Scientist: The target is an SCP2 sterol-binding domain-containing protein from Streptomyces: MLFEKLLHRADAELALGCRPAVDRPLAADGIDEFLVNLSFATSFAPKVANLRGPDKTIRFRTTDRDDAWLVRLRPDGFGLDTSPAADTADATVRGTAADLLLLVYGRLSYEAEALAHEGDEHLLGHWFANSAI

The starting nanobody, numbered sequentially along its chain, is: EVQLVESGGGLVQAGGSLRLSCAASGFIFEKAFLYWYRQAPGKEREWVAAILLGGRTYYADSVKGRFTISRDNSKNTVYLQMNSLKPEDTAVYYCNVGTLSRSGRKSEYWGQGTQVTVSS

The predicted pose of the binder on its target:
């Protein structure tokens, strides 16, 4: 799979002051696969066990595609909901698929100018402080 | 229907090497993080190594530098190359994968395990 190689390339490009070039369908696949697998990463990323809550939701939505992910934090962990477009969310982050990929992998802050965010900022801070791998 | 079948265990003297294999089916292999765990007699199962989608790897401190996890997506197989084996590496070794249901429930799947015995 290409996602770690994409992140390694993106890190090199950012270090040179360049904007990373990530193909949009590949970026969306990477976001999906990250979110699906993250809940199993506690063995090497123990802070992931802190990603729990009382049915709080975070939506990630692309601006350059028709993609969305709705993460729900339950008392026993977190997962992805199947109906991300119809429901309100406690927090939302919007950006291009490439920027959202950099975001979920910790290469871009949700407060960066490339992204727009709204809603529960404490929830967003909690998520990104505990989802680094 | 997830199936994980480990092989390659055996008896080896300290300082020796073994390569474990885990043949997997019943899930989309190339989209999953894959893990090795081990369980010594009378001890809790402990994590050993992980390999992520793009090949990034993580290791428990006790095996860093001696063990290498790898995957072959064309064969749906994850491997653990174990070098410089020590008696404390004696354990049953398991491969492991997790899946998420539509409702967000986590399911973990384990193989039957393969015995590794390292004699002093």

How does it sit?

Colleague: All structures and binding effects here come from computation, not measurement. The binder's Phe33, Tyr35, Trp47, Ala50, Leu52 and Tyr58 gather around target Phe44. Its CDR3 lies against target Val36, Ser39 and Phe40, while its Leu53 meets target Phe3 and Glu33.

Scientist: The first step is K31S with T99D. In CDR1, Lys31 forms a salt bridge with target Glu33 and a backbone hydrogen bond to target Asn37. In CDR3, Thr99 grazes target Phe40.

Colleague: Predicted affinity decreases, and no reliable pose emerges. Losing the salt bridge may hurt, but the changes can't be separated.

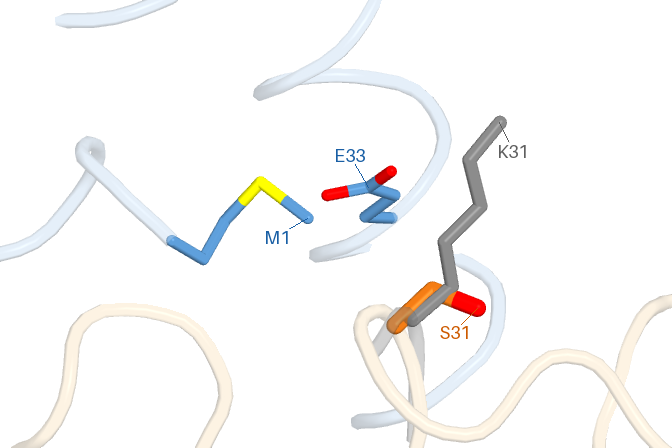
K31S overlaid on the earlier pose near target Met1 and Glu33, with the old side chain gray, the new orange and target residues blue. Dashes in these pictures mark polar contacts in a single prediction; the text follows the consensus of the predictions, so the two can differ.

Scientist: What about E30M and R56D? Glu30 brushes target Met1, and CDR2's Arg56 lies against target Glu4, near the like-charged target Arg107.

Colleague: The pair scores below the starting design, with an uncertain pose. Aspartate might trade repulsion from Arg107 for repulsion from Glu4.

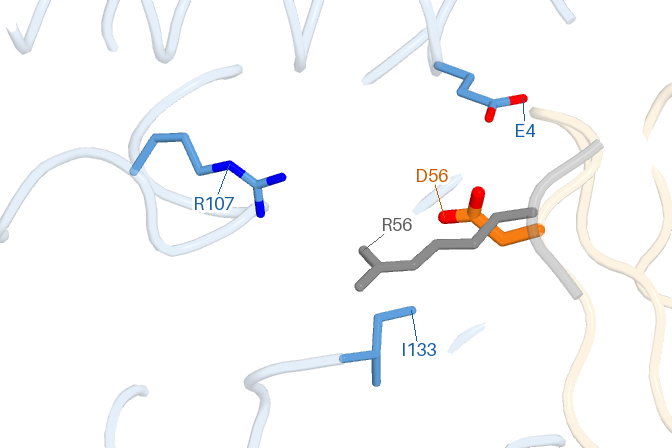
R56D with target Glu4, Arg107 and Ile133.

Scientist: And A50G, where CDR2's alanine touches target Phe44?

Colleague: It is predicted to be strongly deleterious, and no convincing placement remains. That methyl probably fills space against the ring, and glycine may also loosen the strand.

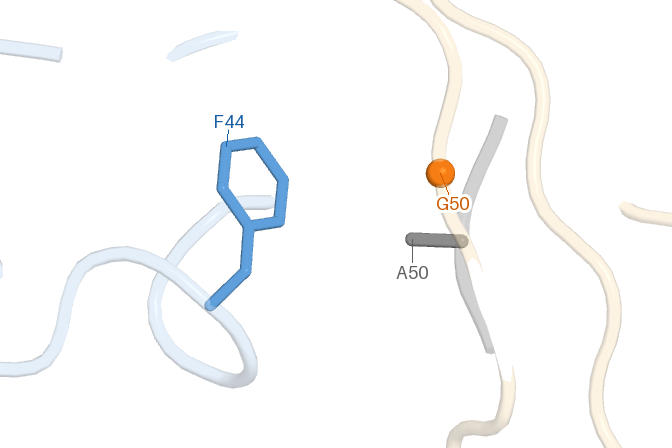
A50G with target Phe44.

Scientist: Next come Y35D and K106R. Tyr35 contacts target Phe40 and Phe44 and hydrogen-bonds to Phe40's backbone. CDR3's Lys106 rests on target Ser39 and Phe40.

Colleague: Predicted affinity increases, making this the working design. The pose shifts: Asp35 hydrogen-bonds to target Ser43, and Arg106 adds a bond to target Ser39's backbone. The binder's Phe33 gains target Phe40, though it and Lys31 lose their bonds to target Asn37. The new polar contacts may favor this seating, but neither change is isolated.

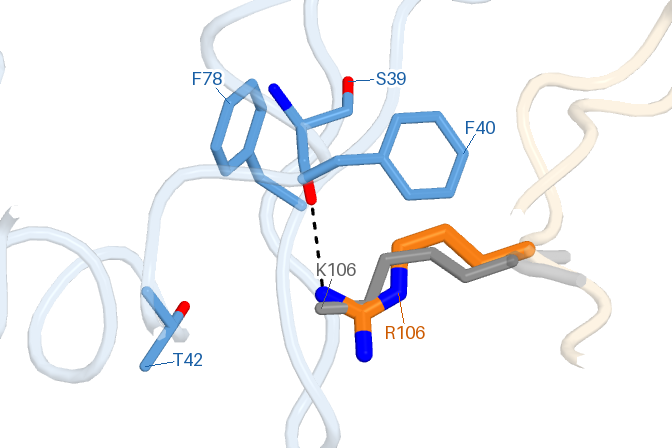
K106R with target Ser39, Phe40, Thr42 and Phe78.

Scientist: How about Y58E, G98L, R105Y and R106Q? Tyr58 touches target Phe44 and bonds to target Ile133's backbone. Gly98 grazes target Phe40, Arg105 sits near target Arg74, and Arg106 holds target Ser39 and Phe40.

Colleague: This is expected to be a much weaker binder. Leu98 and Gln106 touch Phe40, and Tyr105 finds no steady partner. Both backbone hydrogen bonds disappear, and the binder's Phe33 and Ala50 leave Phe44, which together may explain the drop.

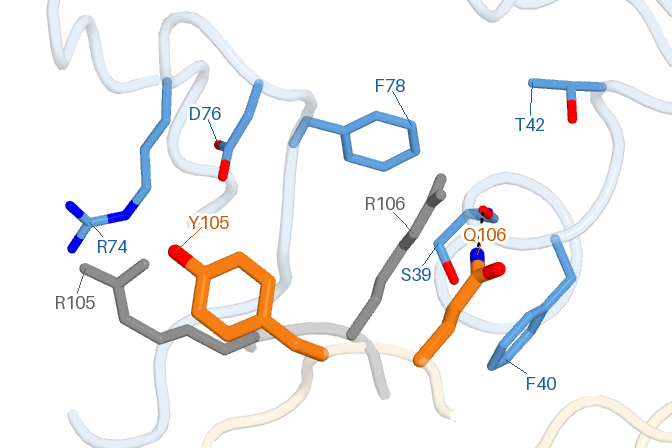
R106Q and R105Y with target Ser39, Phe40, Thr42, Arg74, Asp76 and Phe78.

Scientist: And G104S with R106L? Gly104 skims target Arg74, Phe78, Gly79 and Leu80, and Arg106 bonds to target Ser39.

Colleague: They score far below the working design, without a dependable pose. Leucine's side chain cannot hydrogen-bond, and serine might crowd the loop.

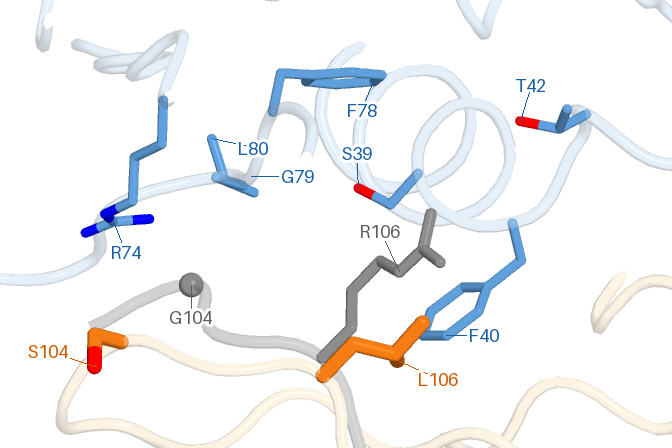
R106L and G104S overlaid on the earlier pose, with target Ser39, Phe40, Arg74 and Phe78.

Scientist: Then L53F, G54H, R56H and R106Q? Leu53 contacts target Val36 and Asn37, and Gly54 brushes target Met1 and Glu33. Arg56 now pairs with target Glu4 and bonds to target Ile133's backbone, while Arg106 holds target Ser39.

Colleague: Predicted affinity decreases sharply, and the placement is unresolved. Three new rings may overcrowd CDR2, and replacing the arginines could cost their polar contacts.

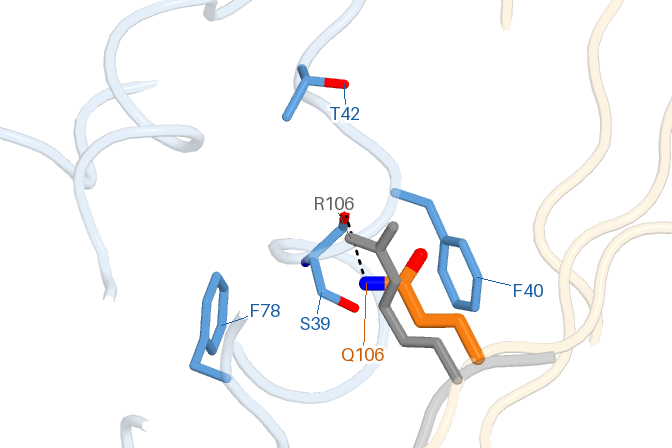
R106Q with target Ser39, Phe40, Thr42 and Phe78.

Scientist: What does G54R do alone, at that glycine beside target Met1 and Glu33?

Colleague: It is predicted to be highly deleterious, leaving no trustworthy pose. Despite the nearby acid, this turn may need glycine's small size or backbone freedom.

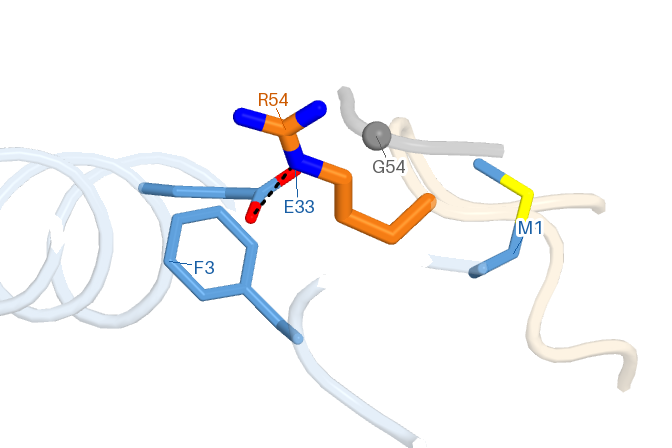
G54R with target Met1, Phe3 and Glu33.

Scientist: And L34Y? CDR1's Leu34 has no steady target contact.

Colleague: It scores above the working design and replaces it. Tyr34 makes no steady contact either, but the binder's Arg102 and Gly104 gain backbone hydrogen bonds to target Ser83 and Arg74, respectively. Tyrosine may reposition CDR3 from within the nanobody.

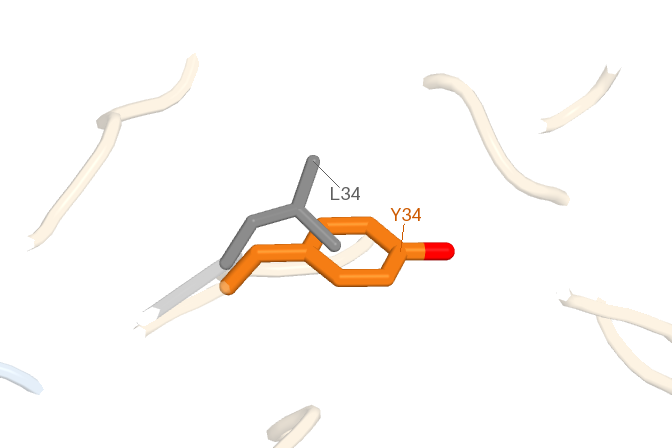
L34Y, with no target residue close enough to draw.

Scientist: Suppose D35Y restores the original tyrosine. Asp35 now only grazes target Ser43.

Colleague: A much weaker binder is expected, with no settled pose. Tyrosine fit the starting design, so its bulk probably conflicts with the shifted seating or the changes made since.

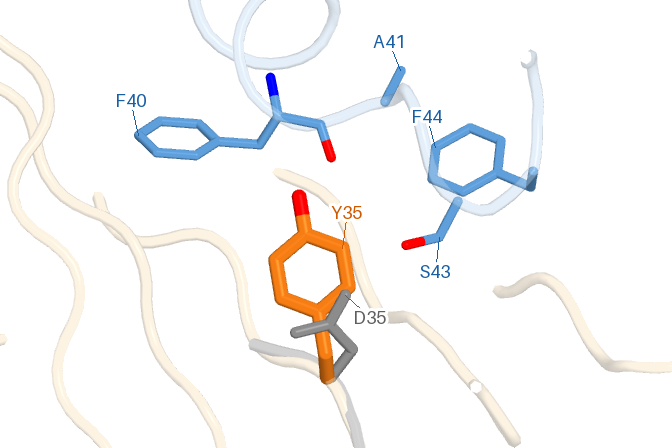
D35Y overlaid on the earlier pose, with target Phe40, Ala41, Ser43 and Phe44.

Scientist: What if F29H accompanies D35Y? Phe29 has no steady target contact, and Asp35 still brushes target Ser43.

Colleague: That also scores far below the working design, with an uncertain placement. D35Y does as much alone, so this says little about histidine.

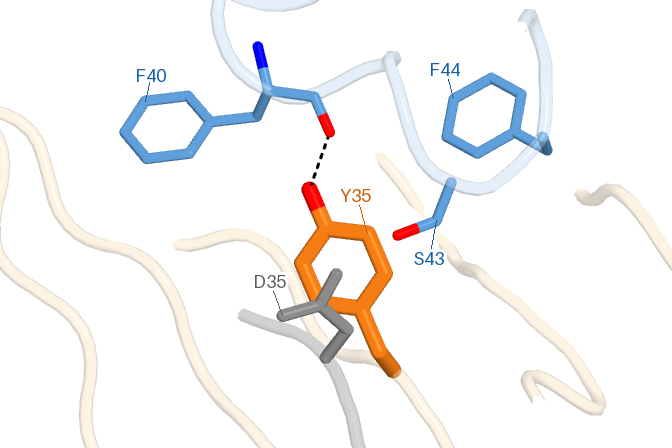
D35Y with target Phe40, Ser43 and Phe44.

Scientist: Now I28T, A32S, G55D and G98K. Ile28 and Ala32 lack steady contacts, Gly55 skims target Met1, and Gly98 skims target Phe40.

Colleague: The set is predicted to be beneficial and becomes the working design. Of the new residues, only Lys98 makes steady contact, against Phe40. The pose shifts, and the binder's Asp35 and Arg106 bond to target Ser43 and Ser39, while its Phe33 leaves target Phe44 and gains Val36. Lysine's long aliphatic stem may suit Phe40's ring, though no single change can take the credit.

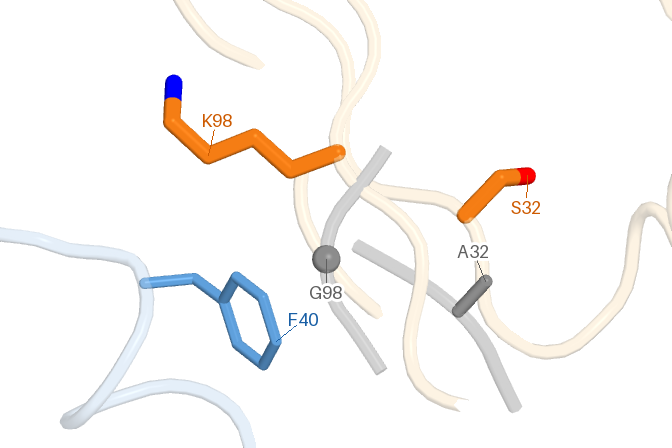
G98K and A32S with target Phe40.

Scientist: What about S101D, at a CDR3 serine with no steady target contact?

Colleague: It is predicted to be neutral, so Ser101 stays. Aspartate finds no partner either, and perhaps faces solvent.

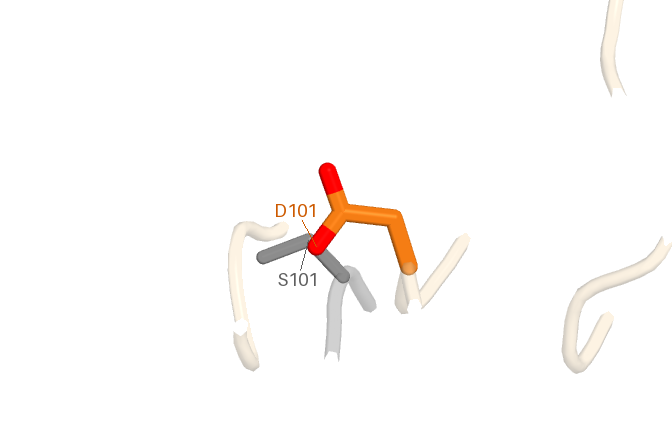
S101D, with no target residue near enough to show.

Scientist: And D35Y in this setting, where Asp35 hydrogen-bonds to target Ser43?

Colleague: Predicted affinity decreases steeply, and no reliable pose is found. The ring likely displaces that bond and crowds this seating.

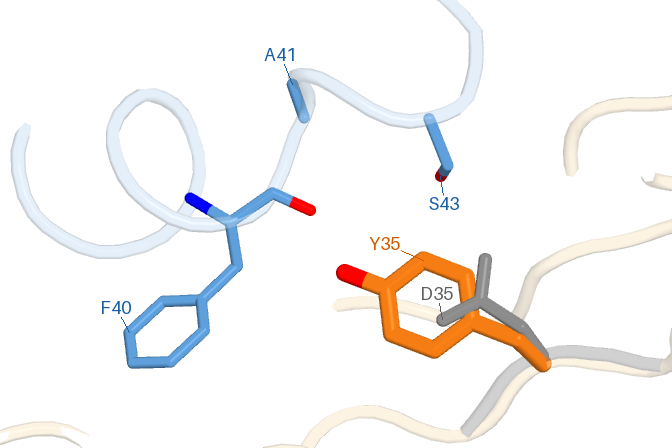
D35Y overlaid on the earlier pose, with target Phe40, Ala41 and Ser43.

Scientist: Consider D35T, L53I, Y58N and R106L. On the target, Asp35 bonds to Ser43, Leu53 contacts Glu33, Val36 and Asn37, Tyr58 touches Phe44, and Arg106 holds Ser39 and Phe40.

Colleague: The combination scores far below the working design. Ile53 keeps a backbone bond to Asn37, Asn58 still touches Phe44, and Leu106 touches Phe40. But both serine hydrogen bonds vanish, a plausible cost. Since Thr35 makes no steady contact, smallness alone may not suffice there.

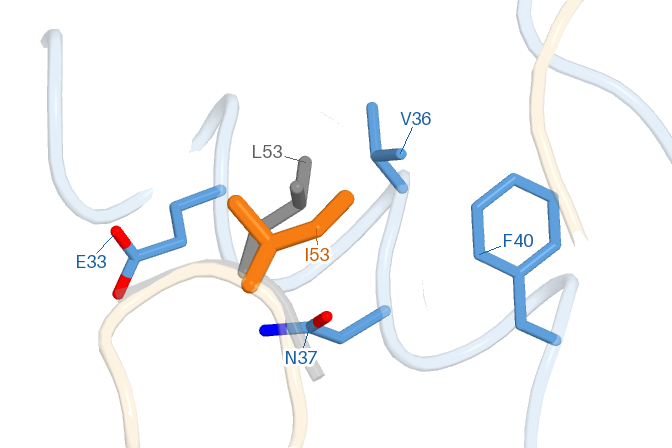
L53I with target Glu33, Val36, Asn37 and Phe40.

Scientist: Which design is best overall?

Colleague: The one carrying I28T, A32S, L34Y, Y35D, G55D, G98K and K106R. It scores far above the start, with a confidently predicted interface: EVQLVESGGGLVQAGGSLRLSCAASGFTFEKSFYDWYRQAPGKEREWVAAILLGDRTYYADSVKGRFTISRDNSKNTVYLQMNSLKPEDTAVYYCNVKTLSRSGRRSEYWGQGTQVTVSS

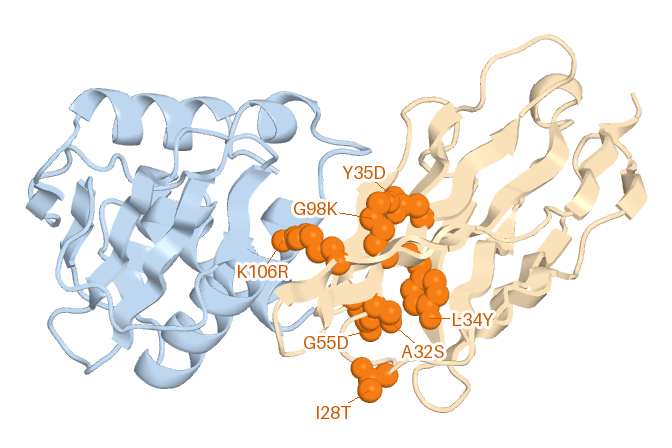
The final complex, with the target pale blue, the binder pale orange and side chains that differ from the start as orange spheres.

Scientist: So what does this target want from a binder?

Colleague: The predictions favor covering its two phenylalanines with aromatic or aliphatic groups. Target Phe44 takes the binder's Trp47, Ala50, Leu52 and Tyr58, and target Phe40 takes Phe33, Lys98, Leu100 and Arg106. Alongside, they favor hydrogen bonds from a short Asp35 to target Ser43 and a long Arg106 to target Ser39. The binder's Leu53 lies along target Glu33, Val36 and Asn37, Gly54 bonds backbone to backbone with target Met1, and Tyr34 seems to help indirectly.

They disfavor glycine at binder position 50, arginine at 54, and tyrosine at 35 once the pose has shifted. Replacing Arg56 or Arg106 also looks risky, though that evidence comes only from combined changes.